Reshaping an antibody against a GYD family protein

A lone tryptophan sits in a loop of the target, a GYD family protein from Euryarchaeota. It shares the binding site with a charged, polar helical face and a stretch of strand. The binder is an antibody Fv. All structures and binding changes here are computed from models of the interface, and none is measured.

Target: MTLYIVLGKLTDIAIAKMKEAKKRDDTAQQIIQSAGGNLISLYYTLGRYDFVAIVELPSPEALANVIINISQWGTLSTESMTAILPEQMYKMAQ

Starting binder: VH: EVKLEESGGGLVQPGGSMKLSCVASGITFSKHAMSWVRQSPEKGLEWVAEIDQKLFSYATHYAASVKGRFTISRDDSKSSVYLQMNNLRPEDTGIYYCTTKKDNRLALAYWGQGTSLTVSS VL: DIVLTQSPASLAVSLGQRATISCRASESLGLFGITWMNWFQQRPGQPPKLLIYAASKLASGVPARFSGSGSGTDFSLNIHPMEEDDTAMYFCQQDLSDTRTFGGGTKLEIK

The predicted pose of the binder on its target:
Amino acid sequence: MTLYIVLGKLTDIAIAKMKEAKKRDDTAQQIIQSAGGNLISLYYTLGRYDFVAIVELPSPEALANVIINISQWGTLSTESMTAILPEQMYKMAQ
Amino acid sequence: EVKLEESGGGLVQPGGSMKLSCVASGITFSKHAMSWVRQSPEKGLEWVAEIDQKLFSYATHYAASVKGRFTISRDDSKSSVYLQMNNLRPEDTGIYYCTTKKDNRLALAYWGQGTSLTVSS
Amino acid sequence: DIVLTQSPASLAVSLGQRATISCRASESLGLFGITWMNWFQQRPGQPPKLLIYAASKLASGVPARFSGSGSGTDFSLNIHPMEEDDTAMYFCQQDLSDTRTFGGGTKLEIK
């Protein structure tokens, strides 16, 4: 399992459908789980990005699959980063 | 194996209060939204309330017929969901089921055996 | 609230024949590429059991003689061939709204 940090922006379609945001996020959680992962955290944010999600997924291919399936709704655009725990970095520095 | 076990039902007078409990095992409870559904001969199956997981800030939703009188809550450390029922009415009589979705599906796949509530003089 | 109207209220079907139960929703149940309709079976003295989710997908362990169809507002549950163990109440249920609702139920029995 690899952690990813996903920064996102809501499109005009998502903003027009904010009453359905919970259903959208529930469905996204299911897609992540179907790809063998977990949605760890989700926050809506103010400023440059509209949300941040922390997800666990088994591979970059699984992450790509999730993003492709969710992007078909036209509700968001994302930037994804591979996350490394501090402990893992400390071990590599030895 | 998933198991949901309700308790706390019984006989209560109109205007009274009762608290139902449901203990779950065989699931990662903290990752499940939990629901109560009741059943009576008059109304059939009726969804009552739901409390979401921590990821969605433990958000709650209620059927219009119980809003303001019932409070759903959970304790993830005890794998338990609760339904506090106040100002009970005869139409609240029925079997109360604890239920939840299967992990990667969106439908109520896991159900308890139910606990009976009777609201009568 | 989304109203679900089931028909018929009661149905008797001979062994080996087809049973068809209808459910009509007061509004379309499609959103985000999913149809938010489920079917449940309830045998006497038991809690409801999930049969069909997303209008047409079989739940785990459900025999292939059960099938669901429909989209928008009109849905059907089909049982073919009818077997003795299929005597039960059947309910449709929608998950589109945060306030879930059930149909009134259909009693199915062997003729």

Numbering runs sequentially along each chain. Binder residues are marked heavy or light, and unmarked residues belong to the target. Each design is made from, and compared with, the best so far, called the parent.

What does heavy D52I + light F32A do?

Prediction: The effect is strongly negative. In the parent, heavy Asp52 in CDR-H2 forms a salt bridge with Lys22, though it lies near the like-charged Asp26. Light Phe32 in CDR-L1 rests against Glu20, Lys23, Arg24 and Trp73. The variant cannot be placed reliably, and losing the charge, the ring or both could be responsible.

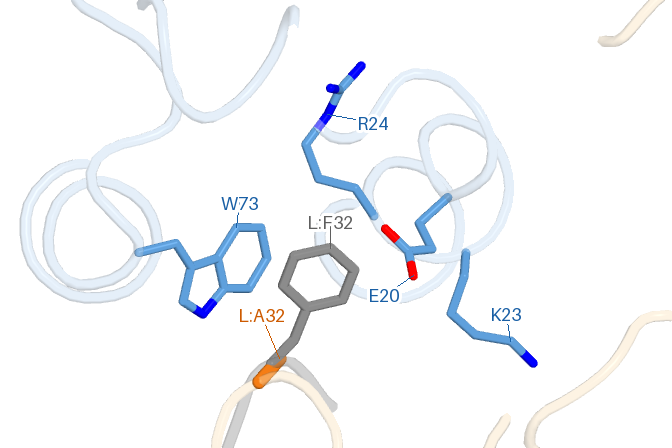
Light F32A is overlaid on the parent's pose near Glu20, Lys23, Arg24 and Trp73, with the old side chain gray, the new one orange and target residues blue. Dashes in these pictures mark polar contacts in a single prediction; only those that persist from model to model count as bonds in the text.

How does light D95E, in CDR-L3, fare?

Prediction: The effect is neutral, and the parent stays. Both acids keep a backbone hydrogen bond with Lys23, which probably makes side-chain length unimportant.

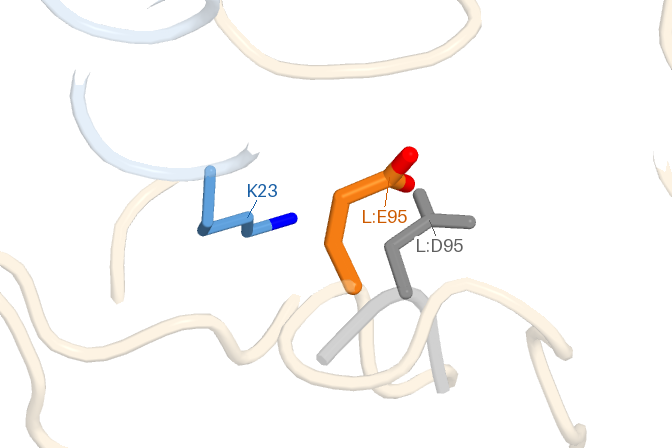
Light D95E is shown beside Lys23.

What follows from heavy L55V, in CDR-H2?

Prediction: The change is predicted to strengthen binding and is carried forward. Valine keeps leucine's contacts with Leu39 and Ser41 on the strand. Heavy Phe56 now also reaches Leu39 and Leu42, and heavy Lys31 gains a hydrogen bond to Asn38. The shorter hydrophobic side chain may let the loops settle closer.

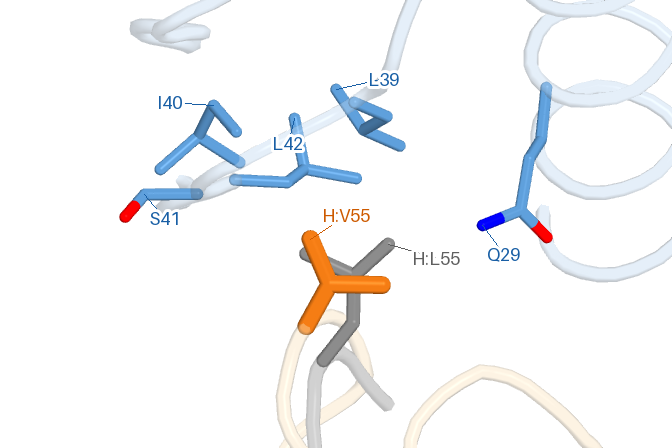
Heavy L55V is shown with Gln29, Leu39, Ile40, Ser41 and Leu42.

What happens with heavy N104T, in CDR-H3?

Prediction: Modelled binding is about the same, so the parent stays. Asparagine only grazes Gln30 and Ser34, whereas threonine hydrogen-bonds to the Gln30 backbone. The new bond brings no evident gain, perhaps because it replaces one to water.

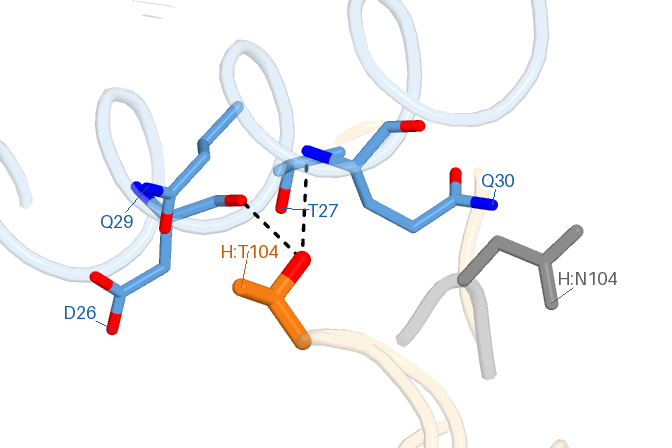
Heavy N104T is overlaid near Asp26, Thr27, Gln29 and Gln30.

How does heavy L106T, in the same loop, compare?

Prediction: The effect is neutral, and the change is dropped. Threonine gives up leucine's packing against Gln30, and heavy Lys31 loses its bond to Asn38. Heavy Asn104 may compensate by bonding to Gln29 and settling against Gln29 and Gln30.

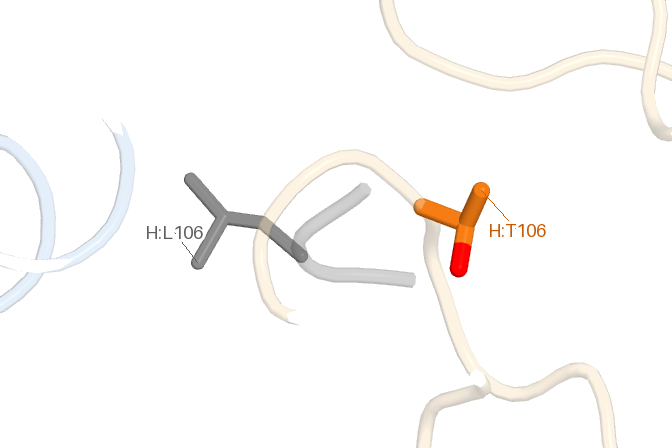
Heavy L106T is shown with the parent overlaid on the new pose.

What does heavy L106Q + light I34F do?

Prediction: The effect is positive, and this design becomes the parent. Heavy Gln106 trades packing on Gln30 for a faint touch on Asp26. In CDR-L1, light Phe34 brushes Thr27, as isoleucine does, and also Gln30. These marginal contacts do not explain the gain, and neither change can be credited alone.

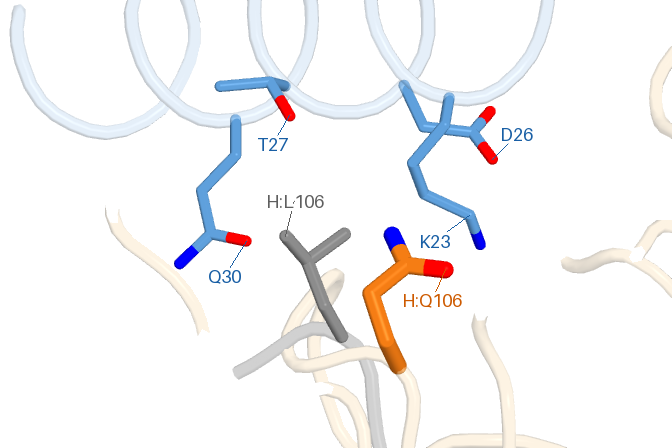
Heavy L106Q is shown with Lys23, Asp26, Thr27 and Gln30.

What comes of light L31R, in CDR-L1?

Prediction: It is predicted to weaken binding greatly. Leucine lies against Glu20 and Lys23, while the arginine variant has no dependable pose. Although arginine might pair with Glu20, its bulk and its positive charge beside Lys23 probably suit this spot poorly.

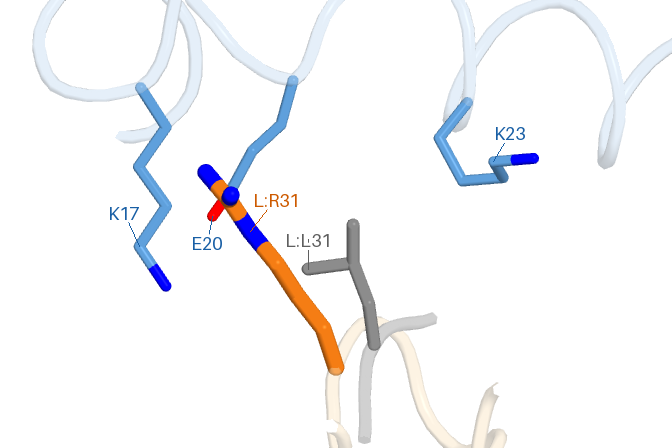
Light L31R is overlaid on the parent's pose near Lys17, Glu20 and Lys23.

How does light G33I, in the same loop, fare?

Prediction: The effect is strongly negative. Glycine just reaches Trp73, and the variant's placement is uncertain. A branched side chain may crowd the tryptophan or prevent a backbone turn that glycine allows.

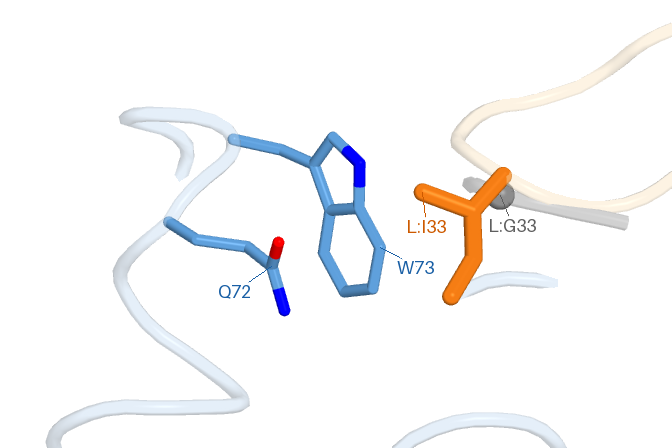
Light G33I is overlaid on the parent's pose near Gln72 and Trp73.

What happens with light F34Q?

Prediction: The effect is positive, and glutamine is carried forward. Phenylalanine only skims Thr27 and Gln30, and glutamine makes no lasting contact, so the contacts leave the gain unexplained. A polar side chain may simply suit this loosely engaged position better.

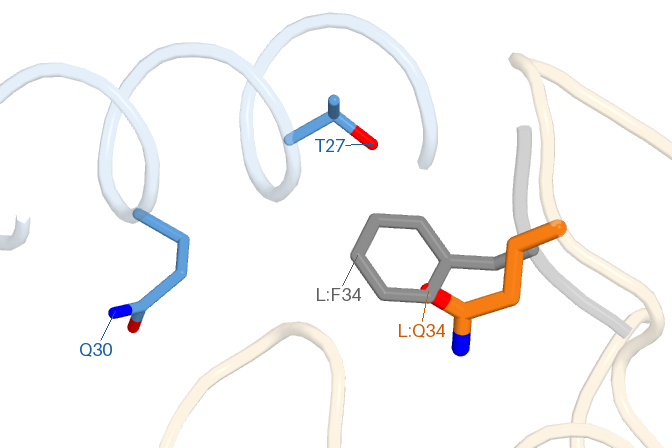
Light F34Q is shown with Thr27 and Gln30.

What follows from heavy D52A + heavy R105Q?

Prediction: The pair is predicted to weaken binding. Heavy Ala52 loses the Lys22 salt bridge. In CDR-H3, heavy Gln105 loses arginine's hydrogen bond to Thr27 and its packing against Thr27 and Gln30. The hydrogen bonds that heavy Asn104 makes in this parent, to Asp26, Gln29 and Gln30, also vanish. New contacts elsewhere, including a backbone hydrogen bond between light Phe32 and Trp73, apparently fall short of compensating.

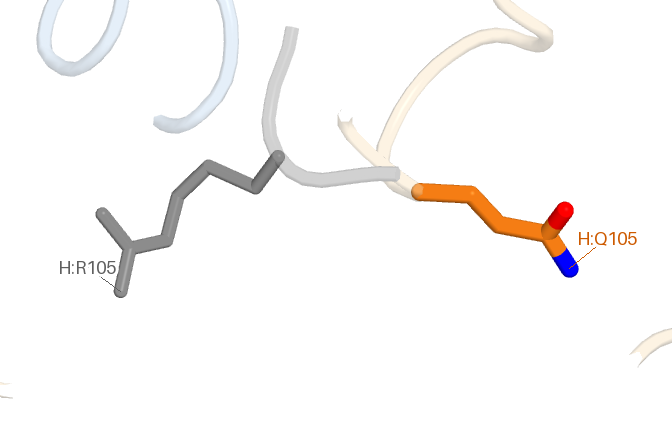
Heavy R105Q is shown with the parent overlaid on the new pose.

How does heavy F56L + light F32L compare?

Prediction: The effect is strongly negative. Heavy Leu56 keeps Asp25 but loses Gln29, Leu39 and Leu42. Light Leu32 keeps Lys23, Arg24 and Trp73 but loses Glu20. Gains such as a salt bridge from heavy Glu50 to Lys22 do not rescue the design. The rings probably span surfaces that leucine cannot, though their separate contributions are unknown.

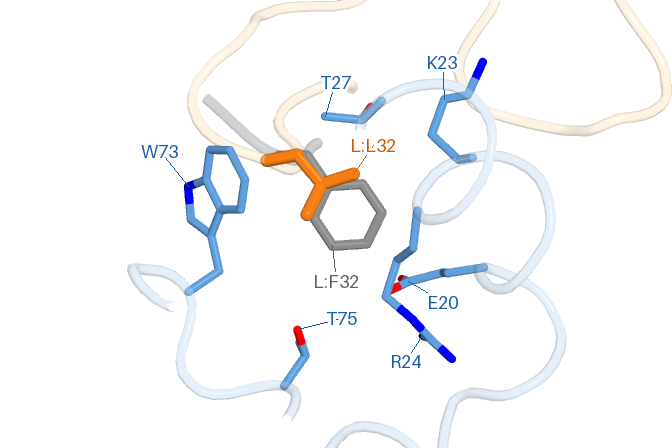
Light F32L is shown with Glu20, Lys23, Arg24, Thr27, Trp73 and Thr75.

What does heavy R105Q + light L31R do?

Prediction: Binding is predicted to weaken sharply. The changes replace the arginine that meets Thr27 and Gln30 and the leucine that meets Glu20 and Lys23, and no reliable pose emerges. Given its earlier result alone, light L31R could account for the loss, so this says little about heavy R105Q.

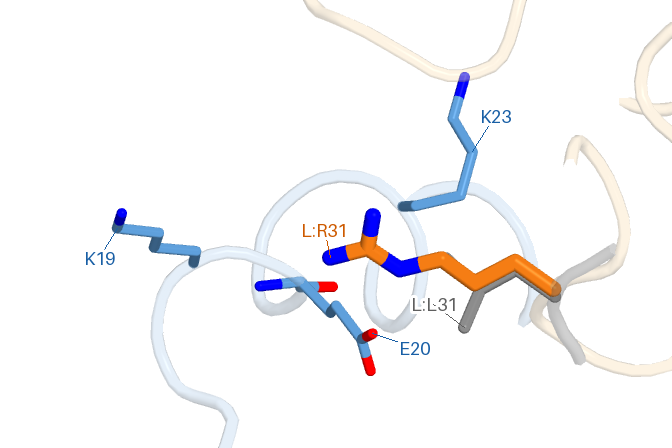
Light L31R is overlaid on the parent's pose near Lys19, Glu20 and Lys23.

What comes of heavy D103E, in CDR-H3?

Prediction: The effect is negative. Aspartate rests on Gln30, whereas the longer glutamate meets Gln33. Heavy Asn104 shifts toward Ser34 and loses its bonds to Asp26, Gln29 and Gln30, although heavy Gln106 gains bonds to Asp26 and Gln30. Since the charge is unchanged, the extra length probably displaces the loop.

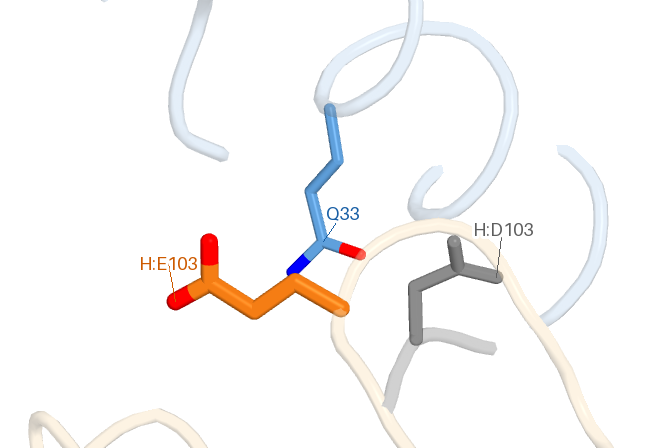
Heavy D103E is overlaid beside Gln33.

How does light L31R fare alone on the current parent?

Prediction: Its effect is again strongly negative. With leucine no longer there to lie against Glu20 and Lys23, the binder cannot be placed with confidence. Having glutamine at light position 34 does not make arginine acceptable.

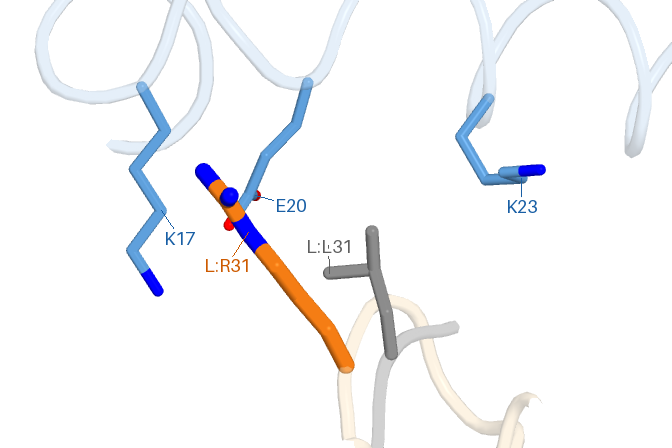
Light L31R is overlaid on the current parent's pose near Lys17, Glu20 and Lys23.

What happens with heavy D103I + light L96Y?

Prediction: This design is predicted to weaken binding. Heavy Ile103 meets Gln33 instead of Gln30. In CDR-L3, light Tyr96 adds only a glancing touch on Glu20 to the one on Lys23. Heavy Gln106 and light Gln34 pick up Gln30, but heavy Asn104 again loses its hydrogen bonds. The resemblance to heavy D103E points toward heavy position 103, without clearing the tyrosine.

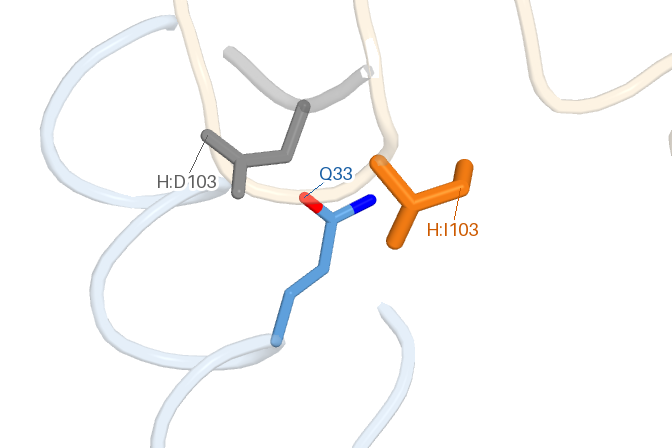
Heavy D103I is overlaid beside Gln33.

The best design overall carries heavy L55V + heavy L106Q + light I34Q, the last reached by way of phenylalanine. It is predicted to bind far more strongly than the start, and its interface is modelled with moderate confidence.

Final binder: VH: EVKLEESGGGLVQPGGSMKLSCVASGITFSKHAMSWVRQSPEKGLEWVAEIDQKVFSYATHYAASVKGRFTISRDDSKSSVYLQMNNLRPEDTGIYYCTTKKDNRQALAYWGQGTSLTVSS VL: DIVLTQSPASLAVSLGQRATISCRASESLGLFGQTWMNWFQQRPGQPPKLLIYAASKLASGVPARFSGSGSGTDFSLNIHPMEEDDTAMYFCQQDLSDTRTFGGGTKLEIK

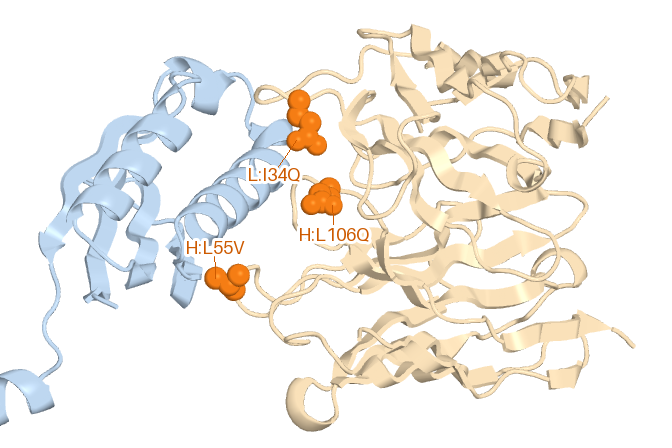
The final complex is shown with the target pale blue, the binder pale orange and the side chains that differ from the start as orange spheres.

The predictions favor hydrophobic side chains on either side of a polar center. On one side, light Phe32 spans Glu20, Lys23, Arg24 and Trp73, with light Leu31 and light Trp36 also against Lys23. On the other, heavy Phe56 bridges helix and strand, beside a compact heavy Val55 on Leu39 and Ser41.

Between them, the favored design pairs an acid, heavy Asp52, with Lys22. It meets the helix from Asp26 to Gln30 with a short heavy Asp103 and the hydrogen-bonding heavy Asn104 and heavy Arg105. Glutamine suits the loosely engaged light position 34 and is accommodated at heavy position 106.

The predictions argue against arginine at light position 31, isoleucine in place of light Gly33 and a longer acid at heavy position 103. They also discourage shrinking the two phenylalanines or removing the charges of heavy Asp52 and heavy Arg105, although that evidence comes only from paired changes.